The target is a bacterial BolA family transcriptional regulator.

Target sequence: MSLIDEYKNRIQSSLSPTFLEVVDGSASHRGHAGAQNAGPISHLGIRIKAEALQGLLPVAQHQKIYALFADELASGAIHALQIEVLSG

Starting minibinder: NRAREYVERQLREFIRALLDIARAAKRTGLPRSAIESLMDSLRDFFRSMAAQSPEVAEILVRHADEYERRFREEVERILSQ

Predicted starting complex, target first:
């Protein structure tokens, strides 16, 4: 199971999304600190639609997603999240 | 200005969460280059807020540099303690 698959499963288990796309953006940032060869994910792209996020302000939506990856963000295993919450 | 107050309330809450991450990163010995990581997170949040309405987008275009400068100063203070 890949690291991206693990992260997708974590989001699915926590937020039960009706749409979820998780993308390793590391390759598109090739100039960053050798991200392609460094091992950790440079940028984790998340496009998500979930009932748990509907009706929340952007800050609350982002906080719920950030809480899932707080350890990885603090350790540097994930450099940054790029989040798009779909309405609907 | 109602739109500016709305933006600043949400921003204040999100920045609080980012500063918690900065404190955790300091405790684990994460490099100071983590500042740019946190700045990327803030900019991503700006993009999400700007998508809500043209009025919110205009506030962010006008004030983003100030918000970023103040946030960077807070992060730098935490990491250098």
């Amino acid at each position: 199971m890949s690291l991206i698959d693990e992260y997708k499963n974590r989001i699915q288990s926590s937020l039960s999304p009706t749409f979820l796309e998780v993308v390793d953006g590391s390759a598109s940032h090739r100039g960053h600190a050798g991200a392609q060869n460094a091992g950790p994910i440079s940028h984790l792209g998340i496009r998500i639609k979930a009932e748990a996020l509907q009706g929340l302000l952007p800050v609350a939506q982002h906080q719920k997603i950030y809480a899932l990856f707080a350890d990885e963000l603090a350790s540097g295993a994930i450099h940054a999240l790029q989040i798009e919450v779909l309405s609907g | 200005n109602r739109a500016r107050e709305y933006v600043e309330r949400q921003l204040r809450e999100f920045i609080r969460a980012l500063l918690d991450i900065a404190r955790a990163a300091k405790r684990t010995g994460l490099p100071r280059s983590a500042i740019e990581s946190l700045m990327d997170s803030l900019r991503d949040f700006f993009r999400s807020m700007a998508a809500q309405s043209p009025e919110v987008a205009e506030i962010l275009v006008r004030h983003a540099d100030e918000y970023e400068r103040r946030f960077r100063e807070e992060v730098e203070r935490i990491l250098s303690q």

Every structure and every effect on binding described here is a computer prediction, not a measurement.

Problem: On the binder's second helix, Ser37 lies against the target's His79 and hydrogen-bonds to its backbone, while Ser41 touches and hydrogen-bonds to the target's Tyr66. What happens with S37F and S41D together?

Solution: The variant badly underperforms the starting design in silico, with no reliable bound pose. A bulky ring may crowd the site, or a charge may be poorly accommodated beside Tyr66. The starting design remains the parent, the best so far, on which the next edits are made.

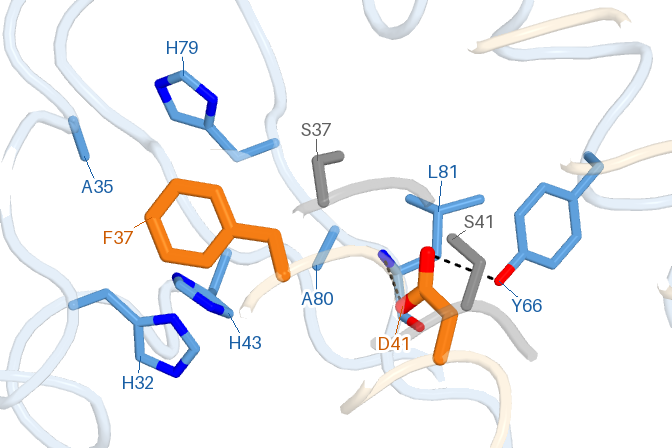
S37F and S41D near the target's Tyr66 and His79, with old side chains gray, new ones orange and target residues blue. Here and below, any dashes link polar atoms that lie close in one sampled model; only those that persist from model to model count as bonds in the text.

Problem: The binder's Phe45, on the second helix, rests on the target's Pro58, Val59 and His62, and Met49 grazes Pro58. How do F45M and M49L fare?

Solution: The pair underperforms by a wide margin in silico, and the binder's placement becomes uncertain. Both replacements are hydrophobic, so greasiness alone seems insufficient. The shape of the phenyl ring may matter, though M49L could share the blame.

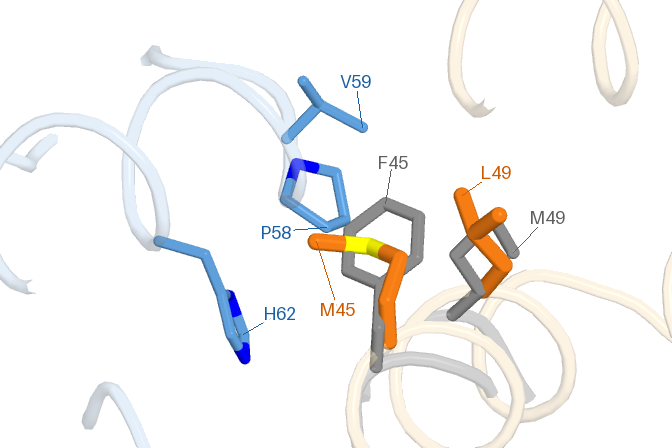
F45M and M49L beside the target's Pro58, Val59 and His62.

Problem: Glu13, on the binder's first helix, only brushes the target's Val59 and Gln63. What does E13H do?

Solution: In silico it falls far below the parent, leaving no dependable pose. Such faint contacts do not explain so large an effect.

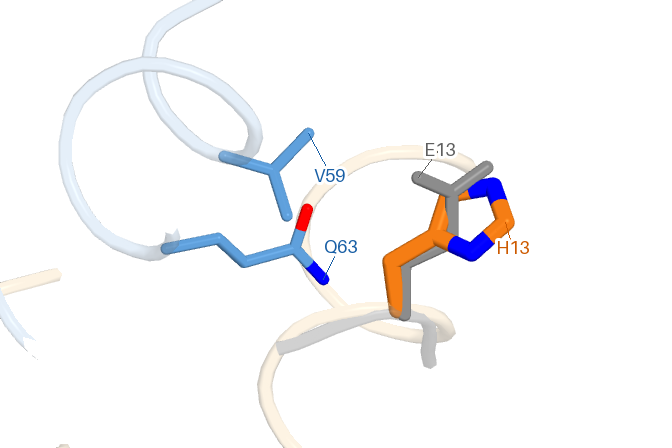
E13H laid onto the parent's pose, near the target's Val59 and Gln63.

Problem: The binder's Ser41 hydrogen-bonds to the target's Tyr66, and Gln52, farther along the same helix, leans on the target's Pro58. What comes of S41N with Q52G?

Solution: This variant outperforms the parent in silico and replaces it. Asn41 keeps the Tyr66 interactions, touches the target's Ala80, and hydrogen-bonds to the backbone of its His79 and Leu81. Gly52 has no lasting contact. A neutral amide can both donate and accept hydrogen bonds, which plausibly suits this exposed backbone, but the step does not separate the edits.

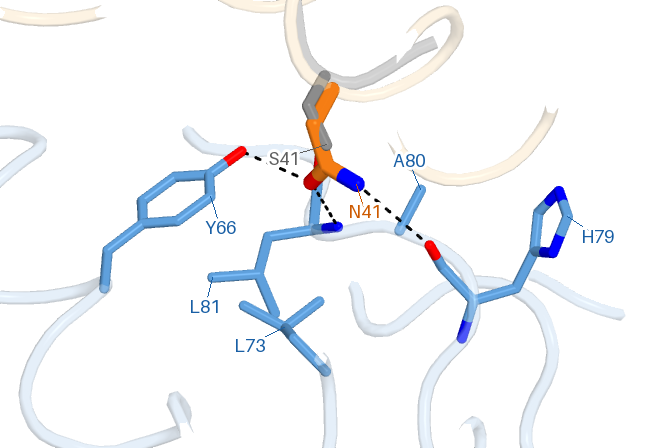
S41N among the target's Tyr66, His79, Ala80 and Leu81.

Problem: On the parent's first helix, Glu13 now sits against the target's Val59, and Ile21 against its Leu73 and Ala74. What is the effect of E13R plus I21M?

Solution: The design underperforms severely in silico, and no trustworthy complex emerges. Reversing a charge could be responsible, as could exchanging a compact, branched side chain for a flexible one.

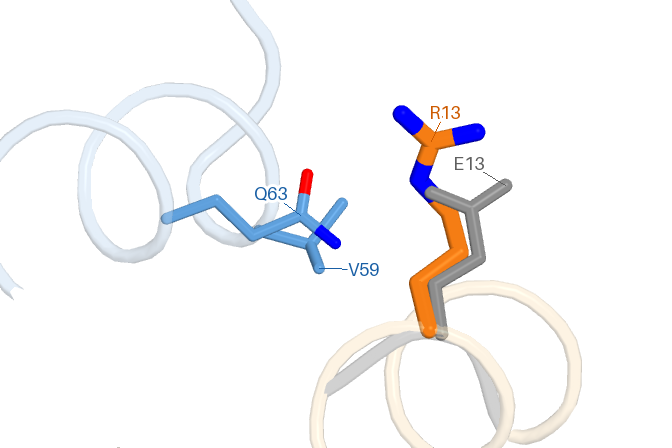
E13R overlaid on the parent's pose, beside the target's Val59 and Gln63.

Problem: Also on the binder's first helix, Leu18 contacts the target's Tyr66 and Ala25 meets its Ala74. How does the design respond to L18D and A25Y?

Solution: It heavily underperforms in silico, with its docking left unresolved. Aspartate puts a charge where a hydrophobic side chain met an aromatic ring, and tyrosine may be too large for an alanine's space. Either could account for the result.

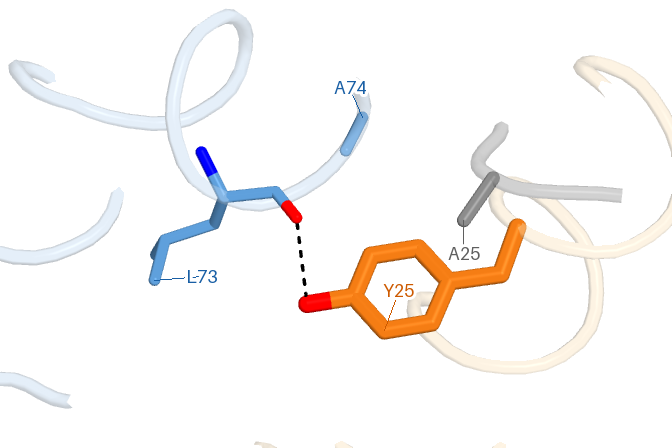
A25Y next to the target's Leu73 and Ala74.

Problem: The binder's Glu13 touches the target's Val59, while Ala24, on the same helix, hardly reaches the target's Ala74. What follows from E13S and A24L?

Solution: Underperformance in silico is large, and the pose is unreliable. Since E13H was costly alone, losing the glutamate is a reasonable suspect, although the leucine is not cleared.

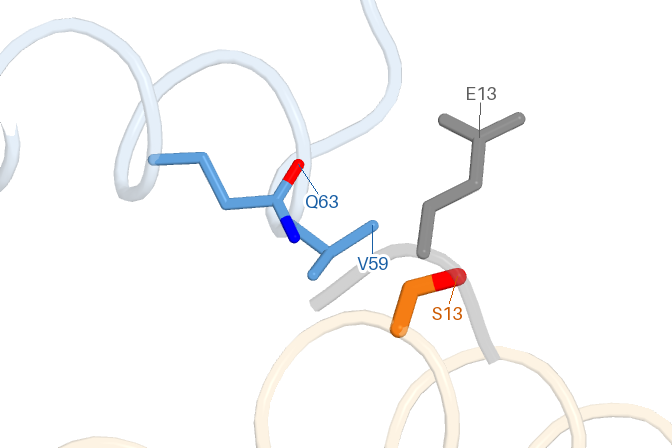
E13S near the target's Val59 and Gln63.

Problem: Ser33, in the loop between the binder's first two helices, makes only glancing contact with the target's His79. What does S33G bring?

Solution: The edit outperforms the parent in silico and is carried forward. Gly33 is just as marginal to His79, so contacts offer no explanation. Glycine's backbone freedom might help the loop or the start of the second helix settle.

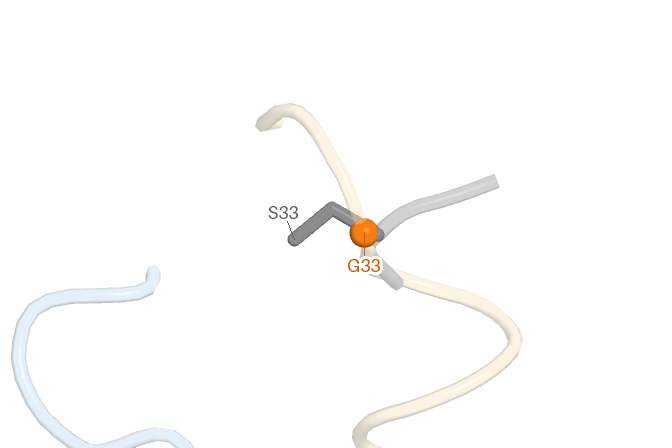
S33G, with no target residue close enough to be drawn.

Problem: The binder's Ser48, on the second helix, hydrogen-bonds to the target's His62 and the backbone of its Ile83. What if S48L is combined with E13Q, at the contact with the target's Val59?

Solution: Together they underperform drastically in silico, giving no credible binding geometry. Leucine has no hydroxyl for those bonds and needs more room, while glutamine keeps glutamate's shape without its charge. Their separate costs are unknown.

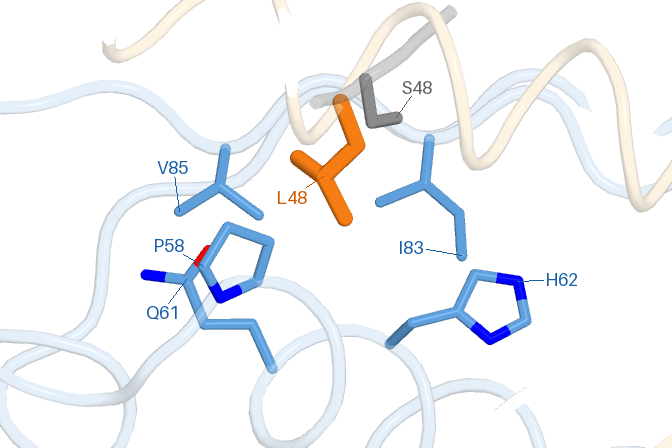
S48L near the target's His62 and Ile83.

Problem: The binder's Ala24 skims the target's Ala74, and Asn41 bridges the target's Tyr66 and the backbone of His79 and Leu81. How do A24V and N41H compare with the parent?

Solution: They greatly underperform it in silico, and the binder has no well-defined position. Histidine may not reproduce the amide's bonding geometry, and valine is less comfortable in a helix than alanine.

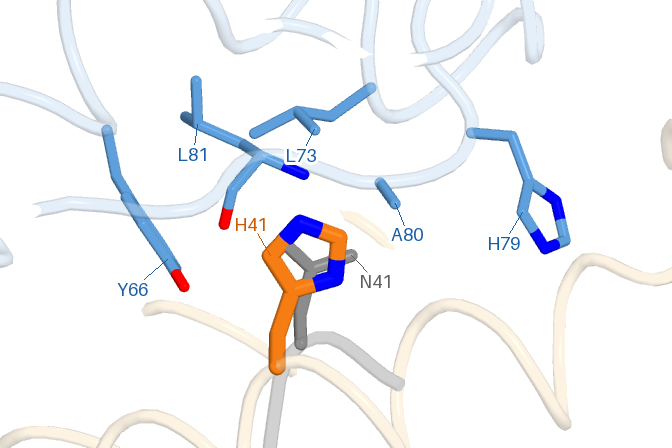
N41H beside the target's Tyr66, His79 and Leu81.

Problem: Gln10, on the binder's first helix, lies across the target's Leu57, Pro58 and Val59, hydrogen-bonding to the Val59 backbone. What does Q10E change?

Solution: Q10E underperforms sharply in silico. Glu10 retains the hydrogen bond and the contacts with Leu57 and Val59, but loses Pro58. As the side chains are nearly the same size, the likely cost is placing a negative charge against a nonpolar patch.

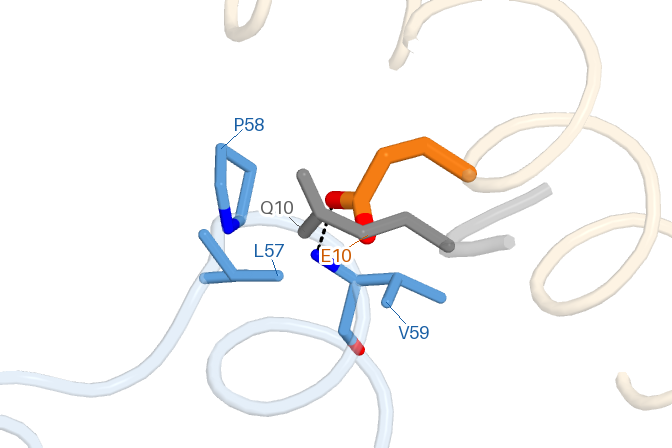
Q10E against the target's Leu57, Pro58 and Val59.

Problem: The binder's Ser37 bonds to the backbone of the target's His79, and Phe45 covers the target's Pro58, Val59 and His62. Where do S37F and F45H lead?

Solution: The result is far weaker than the parent in silico, without a convincing pose. Phe37 cannot make a side-chain hydrogen bond, and His45 offers a smaller, more polar ring to a largely hydrophobic surface. Neither edit is isolated here.

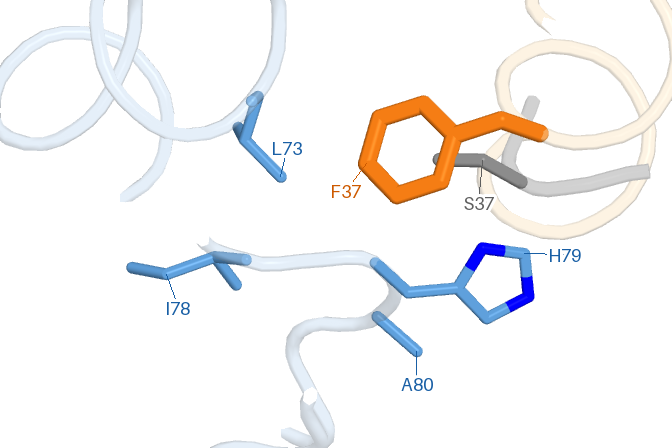
S37F near the target's Leu73, Ile78, His79 and Ala80.

Problem: The binder's Ile21 nestles against the target's Leu73 and Ala74. How does I21Y do?

Solution: It underperforms by a long way in silico, and no bound arrangement can be trusted. The site probably prefers a compact aliphatic group to a long aromatic one, a reading that also fits the earlier variant containing Met21.

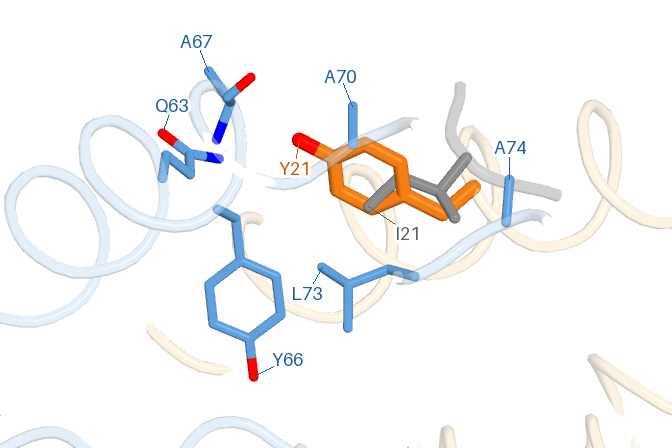
I21Y among the target's Tyr66, Ala70, Leu73 and Ala74.

Problem: What happens when E13K alone replaces the binder's glutamate beside the target's Val59?

Solution: The variant steeply underperforms in silico and lacks a reliable pose. Every replacement so far removes the negative charge at this position, which may matter for the binder's own helix or for overall electrostatics. The modest Val59 contact does not settle the question.

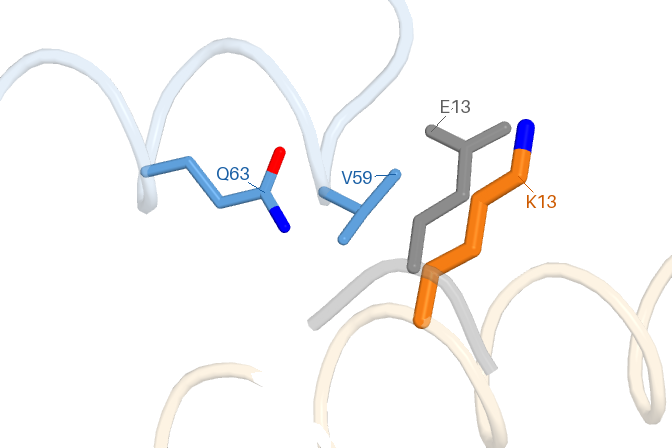
E13K beside the target's Val59 and Gln63.

Problem: The binder's Gln10 spans the target's Leu57, Pro58 and Val59, and Arg47, on the second helix, hydrogen-bonds to the backbone of the target's Ile83. What do Q10E and R47G do together?

Solution: In silico, the combination substantially underperforms. Glu10 again loses Pro58, and Gly47 makes no persistent contact. Because Q10E alone already causes a large drop, this step says little about the value of Arg47.

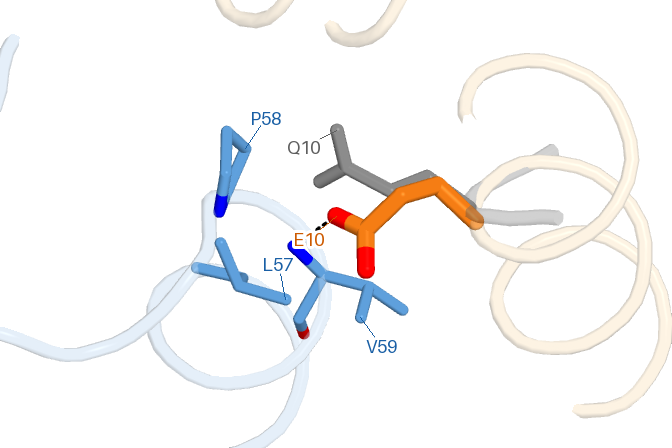
Q10E near the target's Leu57, Pro58 and Val59.

Problem: Thr28, at the end of the binder's first helix, just grazes the target's Ala74. Asp44, on the second, touches the target's Gln82 and hydrogen-bonds to the Ile83 backbone. What is the outcome of T28R with D44N?

Solution: The pair outperforms the parent in silico, and both edits are kept. Arg28 forms a salt bridge with the target's Asp71 and lies along its Ala74 and Ser75. Asn44 stays on Gln82 but bonds to the Leu81 backbone instead, and the binder's Asp40 gains contact with the target's His43. Charge pairing and a neutral amide beside the target's strand are both plausible contributors.

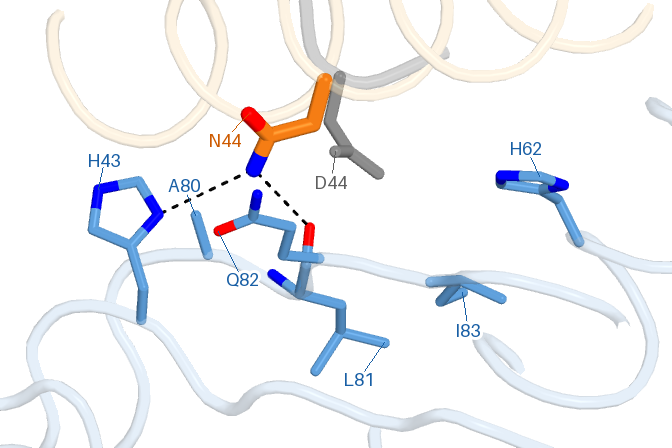
D44N near the target's His43, Leu81, Gln82 and Ile83.

Problem: The binder's Ala24 still scarcely touches the target's Ala74. What does A24Q do?

Solution: It performs about level with the parent in silico and is not carried forward. Gln24 makes fuller contact with Ala74, but an added touch at the rim apparently contributes little.

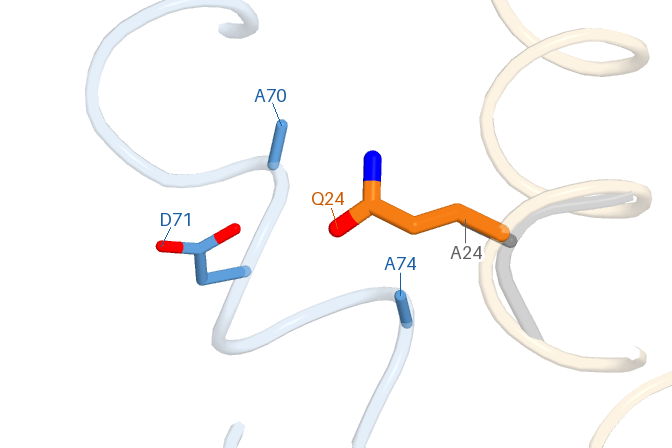
A24Q near the target's Ala70, Asp71 and Ala74.

Problem: The binder's Glu13 meets the target's Val59, while Asn44 touches the target's Gln82 and bonds to its Leu81 backbone. How do E13R and N44I fare?

Solution: They underperform strongly in silico. Arg13 keeps Val59 and adds a hydrogen bond to the target's Gln63, while Ile44 keeps Gln82 but loses the backbone bond. Elsewhere the binder's Phe14, Arg28 and Leu30 gain contacts, but its Ser37 leaves the target's His79 and its Pro31 leaves Ser75. The new interactions seem not to repay the loss of backbone bonds, of the glutamate, or of both.

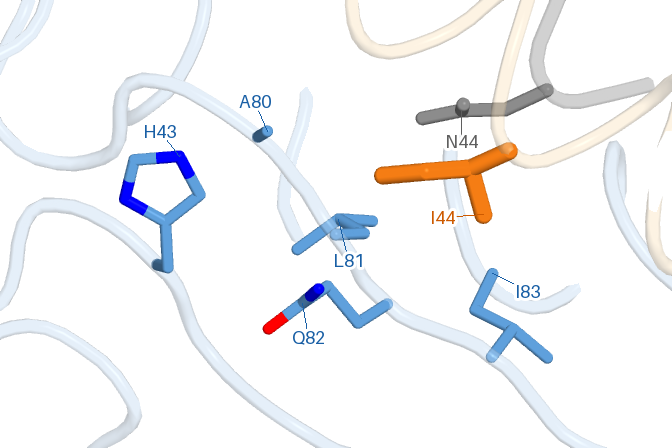
N44I beside the target's Leu81, Gln82 and Ile83.

Problem: The binder's Asn41 hydrogen-bonds to the target's Tyr66 and the backbone of His79 and Leu81, and touches Ala80. What does N41H do on its own?

Solution: It underperforms the parent by a large margin in silico. His41 preserves the bonds to Tyr66 and His79 and the Ala80 contact, but merely rests against Leu81. The binder also shifts, gaining contacts through Tyr6, Ile21 and Ala24 while loosening others at the target's Ala74 and Ser75. The larger ring probably cannot meet both backbone partners as asparagine does.

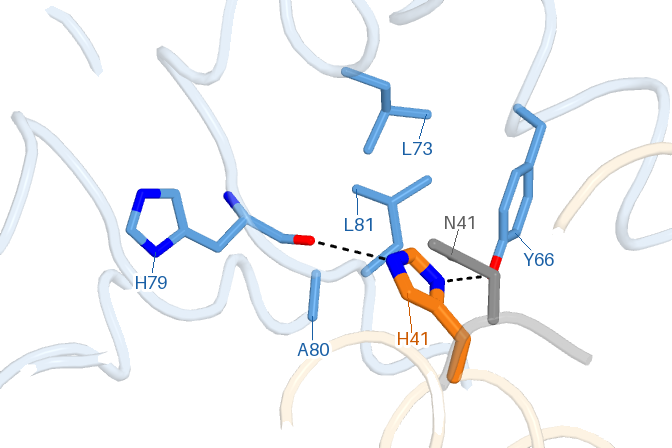
N41H among the target's Tyr66, His79, Ala80 and Leu81.

The best design overall carries T28R, S33G, S41N, D44N and Q52G. It far outperforms the starting design in silico, and its interface is predicted with confidence.

Final sequence: NRAREYVERQLREFIRALLDIARAAKRRGLPRGAIESLMDNLRNFFRSMAAGSPEVAEILVRHADEYERRFREEVERILSQ

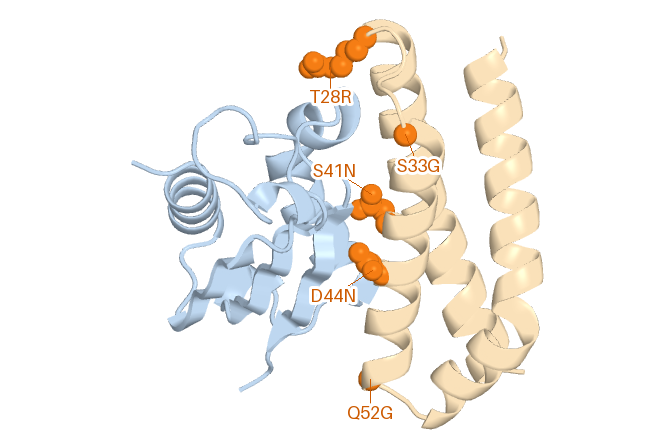
The final complex, with the target pale blue, the binder pale orange and the side chains that differ from the start as orange spheres.

For this target, the predictions favor small polar side chains along the backbone from its His79 to Ile83. The binder supplies Ser37, Asn41, Asn44 and Ser48, with Asn41 also bonding to the target's Tyr66 and Ser48 to its His62. Asp40 adds contacts with the target's His43 and His79. The evidence is clearest at position 41, where histidine alone is costly. Bulky hydrophobic replacements at the other hydrogen-bonding positions fare poorly too, though always alongside another edit.

On the target's helices, the favored binder places Phe45 over Pro58, Val59 and His62, Phe14 against His62 and Tyr66, and compact Ile21 and Ala25 against Leu73 and Ala74. Neutral Gln10 suits the patch around Val59, and Arg28 can pair with the target's Asp71. The predictions also prefer Gly33 in the binder's loop and Glu13 on its first helix, for reasons the contacts leave open. They argue against a negative charge at binder position 10, a large ring at 21 or 41, and giving up the glutamate at 13.